# A minibinder against a mite transglutaminase C-terminal domain

The starting design is a 92-residue minibinder that pairs its first strand with an edge strand of the target, the transglutaminase C-terminal domain-containing protein of Leptotrombidium deliense. Two helices lie against the adjoining surface, and the long loop between them reaches toward the target's loops.

Target: MRTISIEAVMLLGETIYRVDERIFLKTSELLILAPKAVKYNSKFNVIVKFKNPLNQTLKNCRISAEGIGIKRKVVKLSDVTASATEKITLRLSSKHYGLETIVITLHNDLLKEIVGHVHVQVKGQKRNKIVMYKKSNKGLPSSVTTAMR

Starting binder: RRRVVDVRFRLDDDPRDVRTARIRVASRREFLRAMLELLGRFSARAFGVPFDPAEYSLDNPPEVVSPNGLPGREDLAAFERIWREFDEAERR

The two are predicted to dock like this:
């Protein structure tokens, strides 16, 4: 959250009158709803809700979803008009046993990137997860990727 | 009757980023529009995102303040408090 300080001074006859104020800047956050637990390699829904905090249309909008066991998914959205709330349902599956962290990013021209995440327990067979050493390591979960396009 | 108001905007985490202006306004609505214009110019420079004050709705402001400089309901309320303080000063 960034703060802007405002000093306003009015001339009132022979005196001056000073008022100090502050305004705060905070990003709209993603609301992400997902099942607490899912079966290995089974489809499940992730609901992403977002309110456009601007009095301008957001253009070139898309949502991406990633995670260790998640094949990266990108969904292009229609423009999000001023103050509108969008609700998007993503259909995902995970090939990572245990705690899957799904990173959701809303990309757009004005706000750039709004990032959120959700945790899902992936259940199934308990042993010999040989796949763990293969090409499933595309992209690390990135908590500092807000500048990526 | 027009009020002459000197305004200074400053980022708290970068105090060298300052914008000042003198505005002349005759009503609450003129004051709010002038403040929005100043904020828009300040945020465009500070954050690099264009802001068109003419597209901003005073009657239905966004609920959440934008990090790109678009004011939310709380920011508009701050401008309204300034105006109320000026009104109270004139009534005395």
């Amino acid at each position: 959250m960034r703060t802007i300080s405002i000093e306003a001074v009015m001339l009132l006859g022979e005196t001056i009158y000073r008022v100090d104020e502050r305004i705060f800047l905070k990003t709209s956050e993603l609301l992400i709803l997902a099942p607490k637990a899912v079966k290995y390699n089974s489809k499940f829904n992730v609901i992403v809700k977002f309110k456009n905090p601007l009095n301008q249309t957001l253009k070139n909008c898309r949502i991406s979803a990633e995670g260790i066991g998640i094949k990266r998914k990108v969904v292009k959205l229609s423009d999000v008009t001023a103050s509108a709330t969008e609700k998007i349902t993503l259909r995902l599956s995970s090939k990572h046993y245990g705690l899957e962290t799904i990173v959701i990013t809303l990309h757009n021209d004005l706000l750039k990137e709004i990032v959120g995440h959700v945790h899902v327990q992936v259940k199934g067979q308990k042993r010999n997860k040989i796949v763990m050493y293969k090409k499933s390591n595309k992209g690390l979960p990135s908590s500092v990727t807000t500048a990526m396009r | 009757r027009r009020r002459v108001v000197d305004v200074r905007f400053r980022l708290d985490d970068d105090p060298r980023d300052v914008r000042t202006a003198r505005i002349r306004v005759a009503s609450r609505r003129e004051f709010l529009r002038a403040m929005l214009e100043l904020l828009g110019r300040f945020s465009a420079r500070a954050f690099g995102v264009p802001f068109d004050p003419a597209e901003y709705s005073l009657d239905n402001p966004p609920e959440v303040v934008s990090p790109n400089g678009l004011p939310g309901r709380e920011d508009l309320a701050a401008f309204e408090r300034i105006w109320r303080e000026f009104d109270e000063a004139e009534r005395r």

All structures and outcomes here are computed, and none has been checked by experiment. Mutations are always in the binder, and each variant is compared with the baseline, the best design up to that point.

## The second helix and the long loop

I82->T changes a second-helix residue that rests against the target's A8, V19 and E21. In this variant, the predicted hold on the target is about the same, and the baseline stays. Threonine keeps only V19, so the site seems to tolerate a smaller branched side chain.

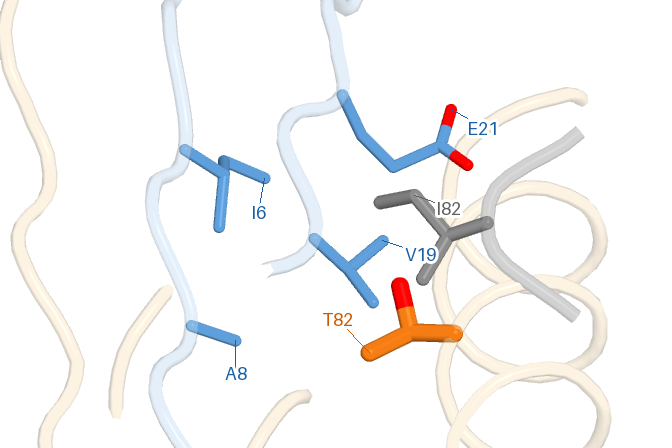
I82->T near target I6, A8, V19 and E21, with the old side chain gray, the new one orange and target residues blue. The close-ups each come from a single predicted structure, whose polar contacts are dashed; some don't hold up in repeat predictions, and the text doesn't count them.

G69->L adds a side chain at a loop position with no lasting target contact. With it, the binder is predicted to bind about as tightly, and the mutation is set aside. Leucine only grazes target K26 and L111, probably burying too little to matter.

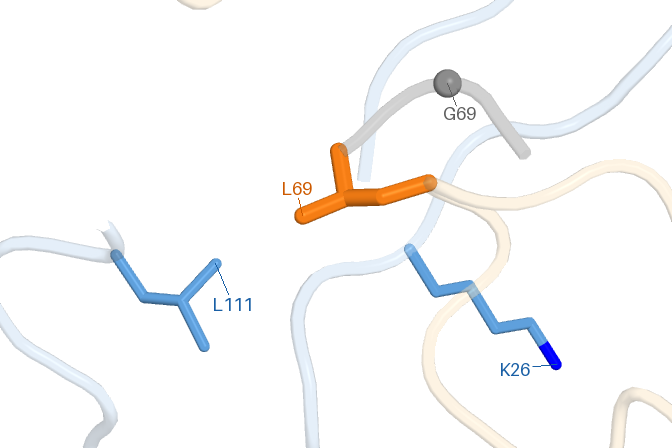
G69->L near target K26 and L111.

G69->L + L70->Y also replaces the neighboring leucine, which brushes target L54, N55 and Q56. Modelled in complex, this variant is a stronger binder and becomes the baseline. The pose shifts, and L69 meets target L25. Y70 lies among K26, T27, P53, L54 and L111, hydrogen-bonding to S28 and pairing backbones with K26. Since G69->L alone was neutral, the tyrosine probably drives the gain, though it may need L69 beside it.

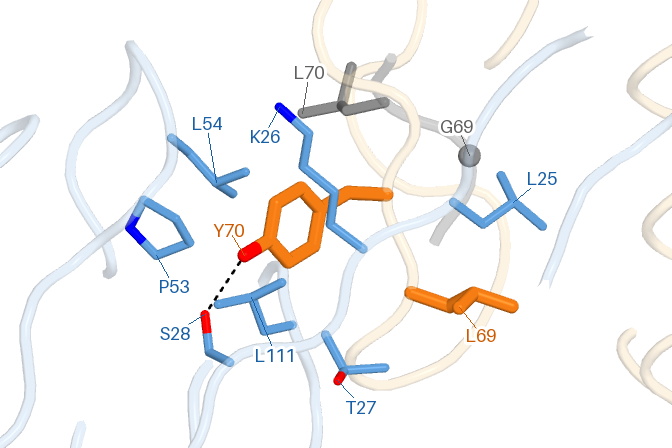
G69->L + L70->Y among target L25, K26, T27, S28, P53, L54 and L111.

F86->Q replaces a second-helix ring that covers target A8, M10, Y17 and V19. Against the baseline, predicted binding is far weaker. The complex can no longer be modelled reliably, presumably because a flexible amide is a poor cover for this hydrophobic patch.

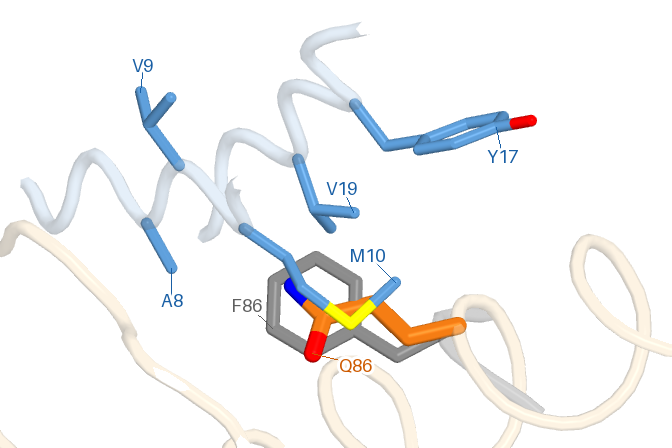
F86->Q laid onto the baseline pose, near target A8, M10, Y17 and V19.

Y70->M removes the ring lodged between the target's K26 and P53 loops. The predicted hold is weaker in this variant. Methionine only skims P53 and L54, and the hydrogen bonds to K26 and S28 disappear. Like the original leucine, it suggests that aliphatic bulk cannot replace a ring with a polar tip.

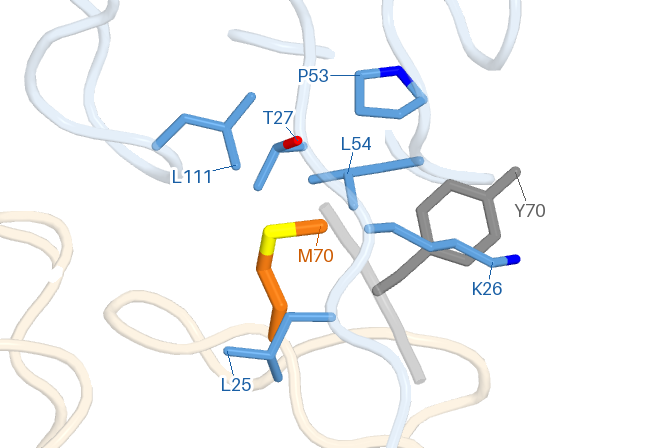
Y70->M near target K26, T27, P53, L54 and L111.

## The helices and the strand edge

F42->Y + E85->M alters one residue in each helix, touching target I4 and V19 respectively. With this pair, the binder is expected to bind less tightly. Both contacts survive, but the pose shifts and binder D12 loses its hydrogen bond to target S5. Adding a hydroxyl near hydrophobic I4 may be costly, though either mutation could be responsible.

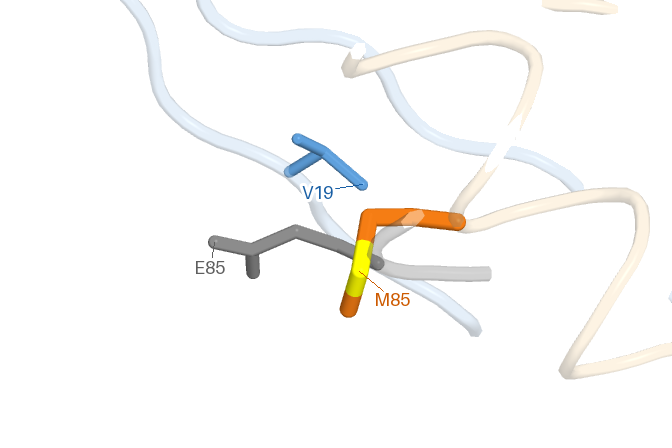
E85->M beside target V19.

V7->K + F86->M changes a strand residue that brushes target I6 and E7, along with the ring over A8, M10, Y17 and V19. This variant is modelled as a far weaker binder, with no dependable placement on the target. That fits a need for the F86 ring, but the lysine may also contribute.

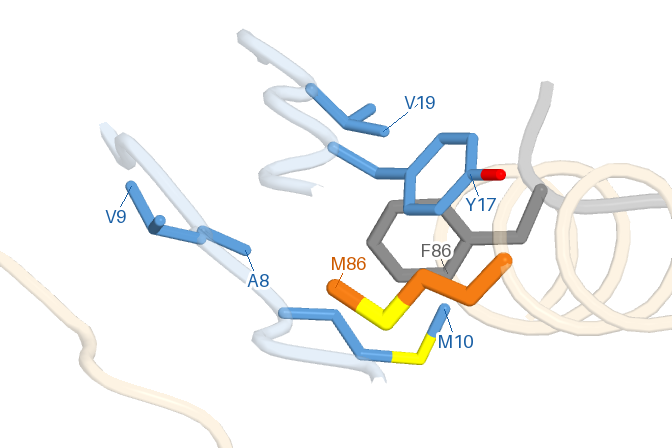
F86->M near target A8, M10, Y17 and V19.

D13->E + E85->T lengthens an acid that forms a salt bridge with target R2 and shortens the residue against V19. Compared with the baseline, predicted binding is weaker. Both interactions persist, while the pose shifts and binder E63 leaves target L54 and N55. Both variants that change E85 fall back, but neither isolates it.

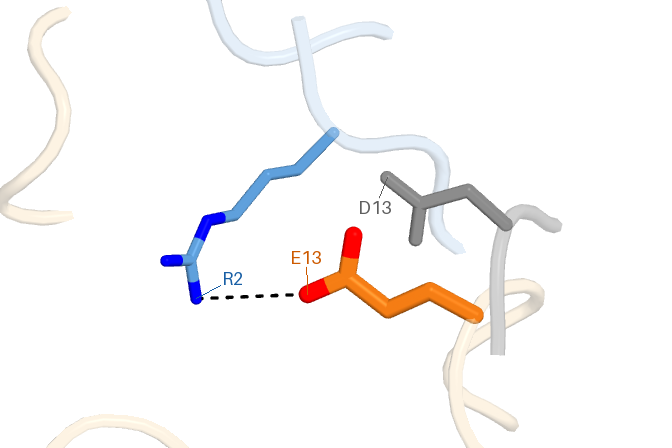
D13->E beside target R2.

R3->I + I82->R replaces the strand residue against target M10 and the helix residue against A8, V19 and E21. Here the predicted hold is far weaker, and no trustworthy pose emerges. Where small, neutral threonine was tolerated, a long charged arginine may not fit, although R3->I could share the blame.

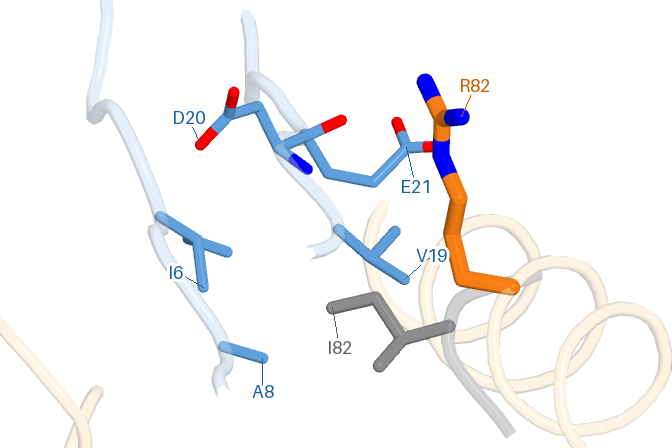
I82->R laid onto the baseline pose, near target A8, V19 and E21.

## Along the long loop

V64->L enlarges a residue that leans on target L54. With it, the binder is predicted to bind less tightly. Leucine meets P53 instead, and binder E63 loses L54 and N55, suggesting that the longer side chain unsettles this stretch of loop.

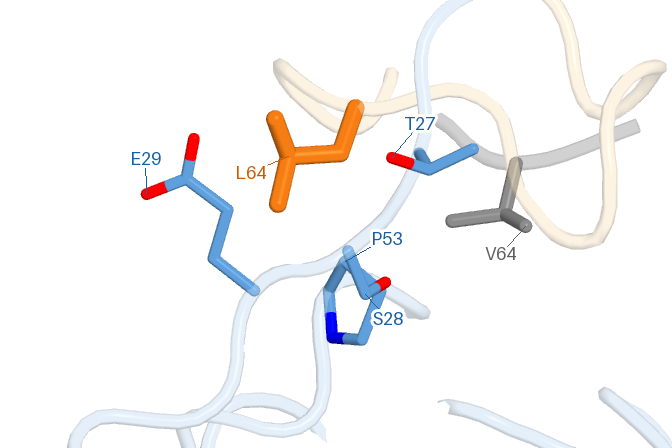
V64->L near target T27, S28, E29 and P53.

G72->E replaces another glycine that has no persistent target contact. The modelled variant is a stronger binder and becomes the baseline. E72 forms a backbone hydrogen bond with target F24 and lies against F24 and K26, while binder P71 gains contact with I23. The benefit probably comes from seating the loop along this strand. K26 suits a nearby acid, but no salt bridge appears here.

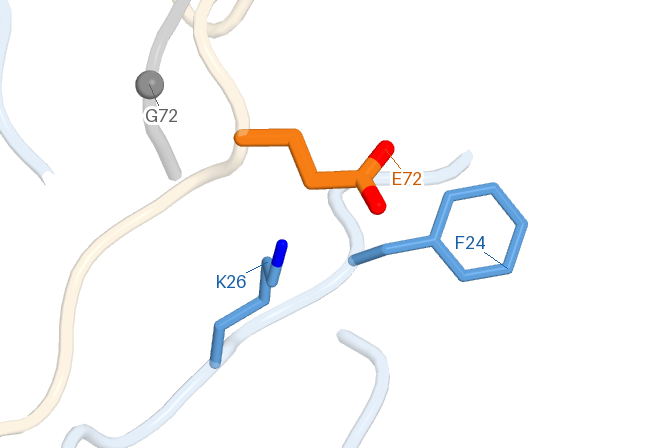
G72->E beside target F24 and K26.

N68->Q + D75->R lengthens an asparagine that now nestles against target T27, S28 and I114 and hydrogen-bonds to the backbones of S28 and L111. It also reverses the charge of a residue that just reaches I23. Relative to the baseline, predicted binding is weaker. R75 stays peripheral, whereas Q68 loses that network and merely brushes L54 and Q56, making it the likelier cause.

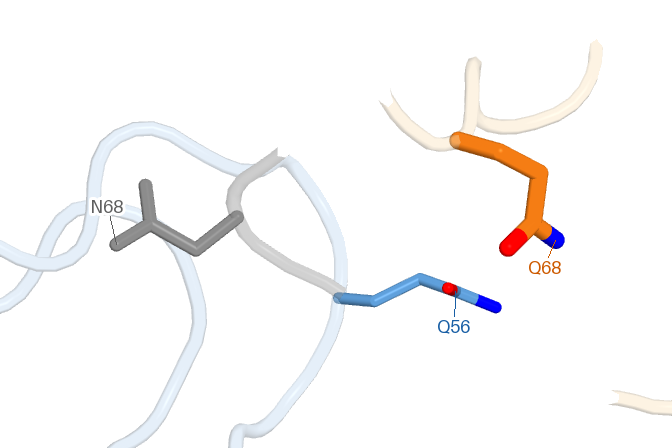
N68->Q near target Q56.

## The paired strand and its surroundings

V7->Y + N68->W puts aromatics in place of the valine skimming target I6 and E7 and that same hydrogen-bonded asparagine. In this variant, the predicted hold is far weaker. Y7 reaches A8, but W68 retains only T27. Both replacements at 68 lose its hydrogen bonds, suggesting a site sized for asparagine, although Y7 may add its own penalty.

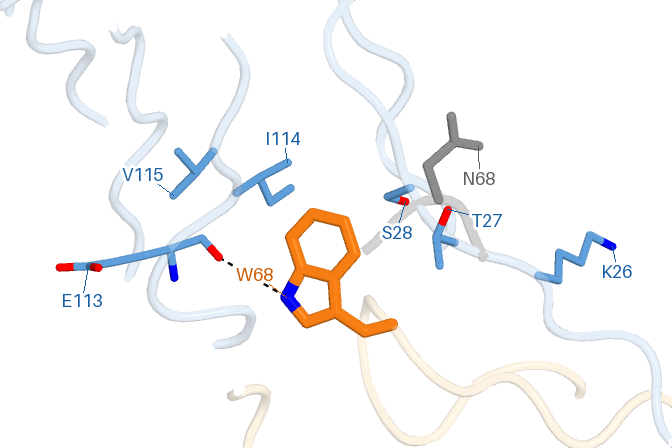
N68->W near target K26, T27, S28 and I114.

V7->E + R8->Q changes the same valine and its neighbor, whose backbone pairs with target E7. With these, the binder is expected to bind far less tightly. Neither new residue keeps a lasting contact, and the pose shifts: binder D6 leaves target V9, while binder R19 and A21 pair with the target's edge strand. Adding an acid and removing a base near E7 may disfavor the original pairing.

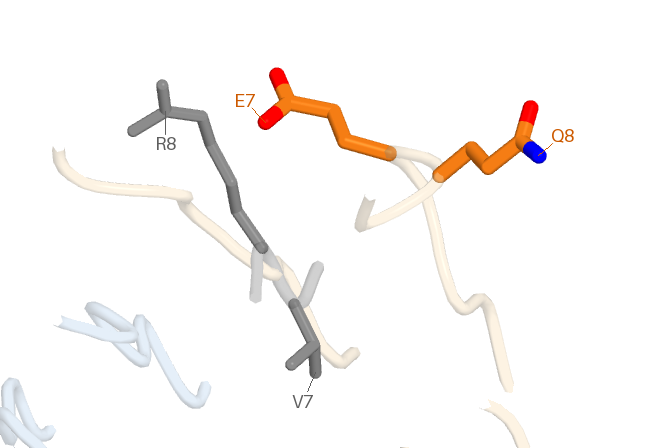
V7->E + R8->Q, with no target residue close enough to be drawn.

D12->L + F42->L replaces an aspartate that hydrogen-bonds to target S5 and the T3 backbone, plus the ring against I4. The modelled variant is a far weaker binder. L12 keeps the backbone bond but cannot hydrogen-bond to S5, and L42 still touches I4. The pose shifts and the long loop loses contacts with target L25, L111 and K112. The lost polar group, the smaller side chain at 42, or both could be the cause.

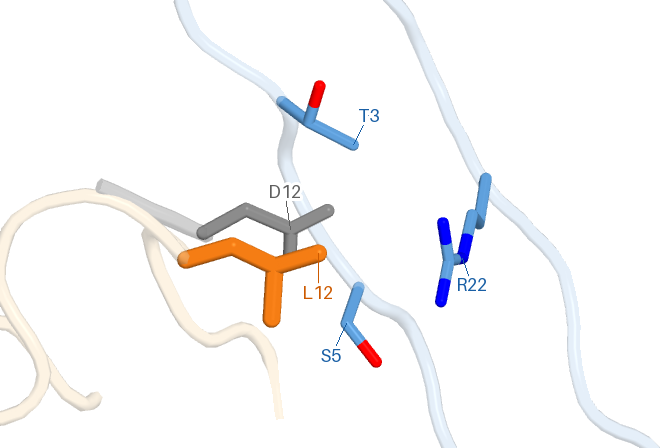
D12->L near target T3, S5 and R22.

## The rim of the interface

A78->V enlarges a second-helix residue beside target E21. Against the baseline, predicted binding is about equivalent, and the mutation is not kept. Valine also reaches I23, so there seems to be room but little to gain. Elsewhere, binder D12 takes over the salt bridge to target R2 from D13.

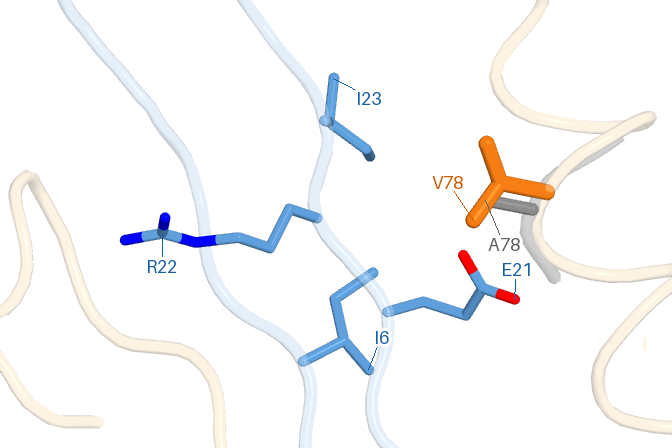
A78->V near target I6, E21, R22 and I23.

E63->F replaces a loop residue that now touches and hydrogen-bonds to target Q56. In this variant, the predicted hold is stronger, and it becomes the baseline. The contacts do not explain why: F63 makes no lasting target contact, and the accompanying switch of D12 to R2 also occurred with the neutral A78->V.

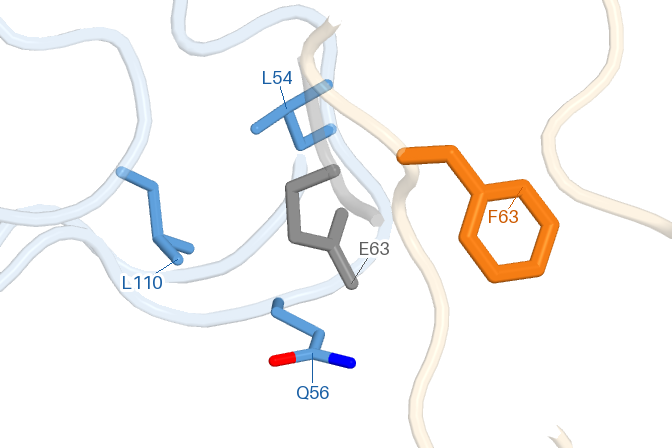
E63->F near target L54, Q56 and L110.

## What the target wants

The best design overall carries E63->F + G69->L + L70->Y + G72->E, all in the long loop. It is predicted to bind far better than the starting design, with a confidently modelled interface.

Final binder: RRRVVDVRFRLDDDPRDVRTARIRVASRREFLRAMLELLGRFSARAFGVPFDPAEYSLDNPPFVVSPNLYPEREDLAAFERIWREFDEAERR

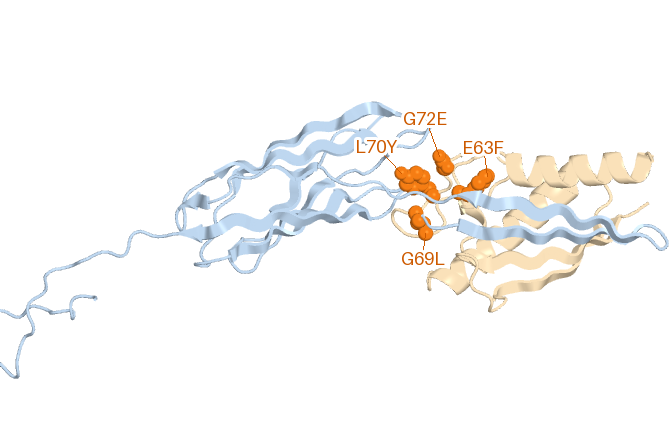
The final complex, with the target pale blue, the binder pale orange and side chains that differ from the start as orange spheres.

The predictions favor keeping the backbone pairing of binder D6, R8, R10 and D12 with target V9, E7, S5 and T3. Around it, the best design has acids at 12 and 13 facing target R2, S5 and R22, and phenylalanine at 42 against I4. On the second helix, the predictions favor phenylalanine at 86 over target A8, M10, Y17 and V19, with a compact, uncharged side chain at 82.

In the long loop, they favor tyrosine at 70 between the target's K26 and P53 loops, with leucine at 69 beside it. Asparagine suits 68, where it bonds to the target's S28 and L111 backbones, and glutamate suits 72, along F24 and K26. Phenylalanine at 63 is preferred for reasons that remain unclear.

The clearest things to avoid are glutamine at 86, methionine at 70 and leucine at 64. Larger residues at 68, arginine at 82, and changes at 3, 7, 8, 12, 13, 42 and 85 also look unfavorable, but that evidence comes only from paired mutations.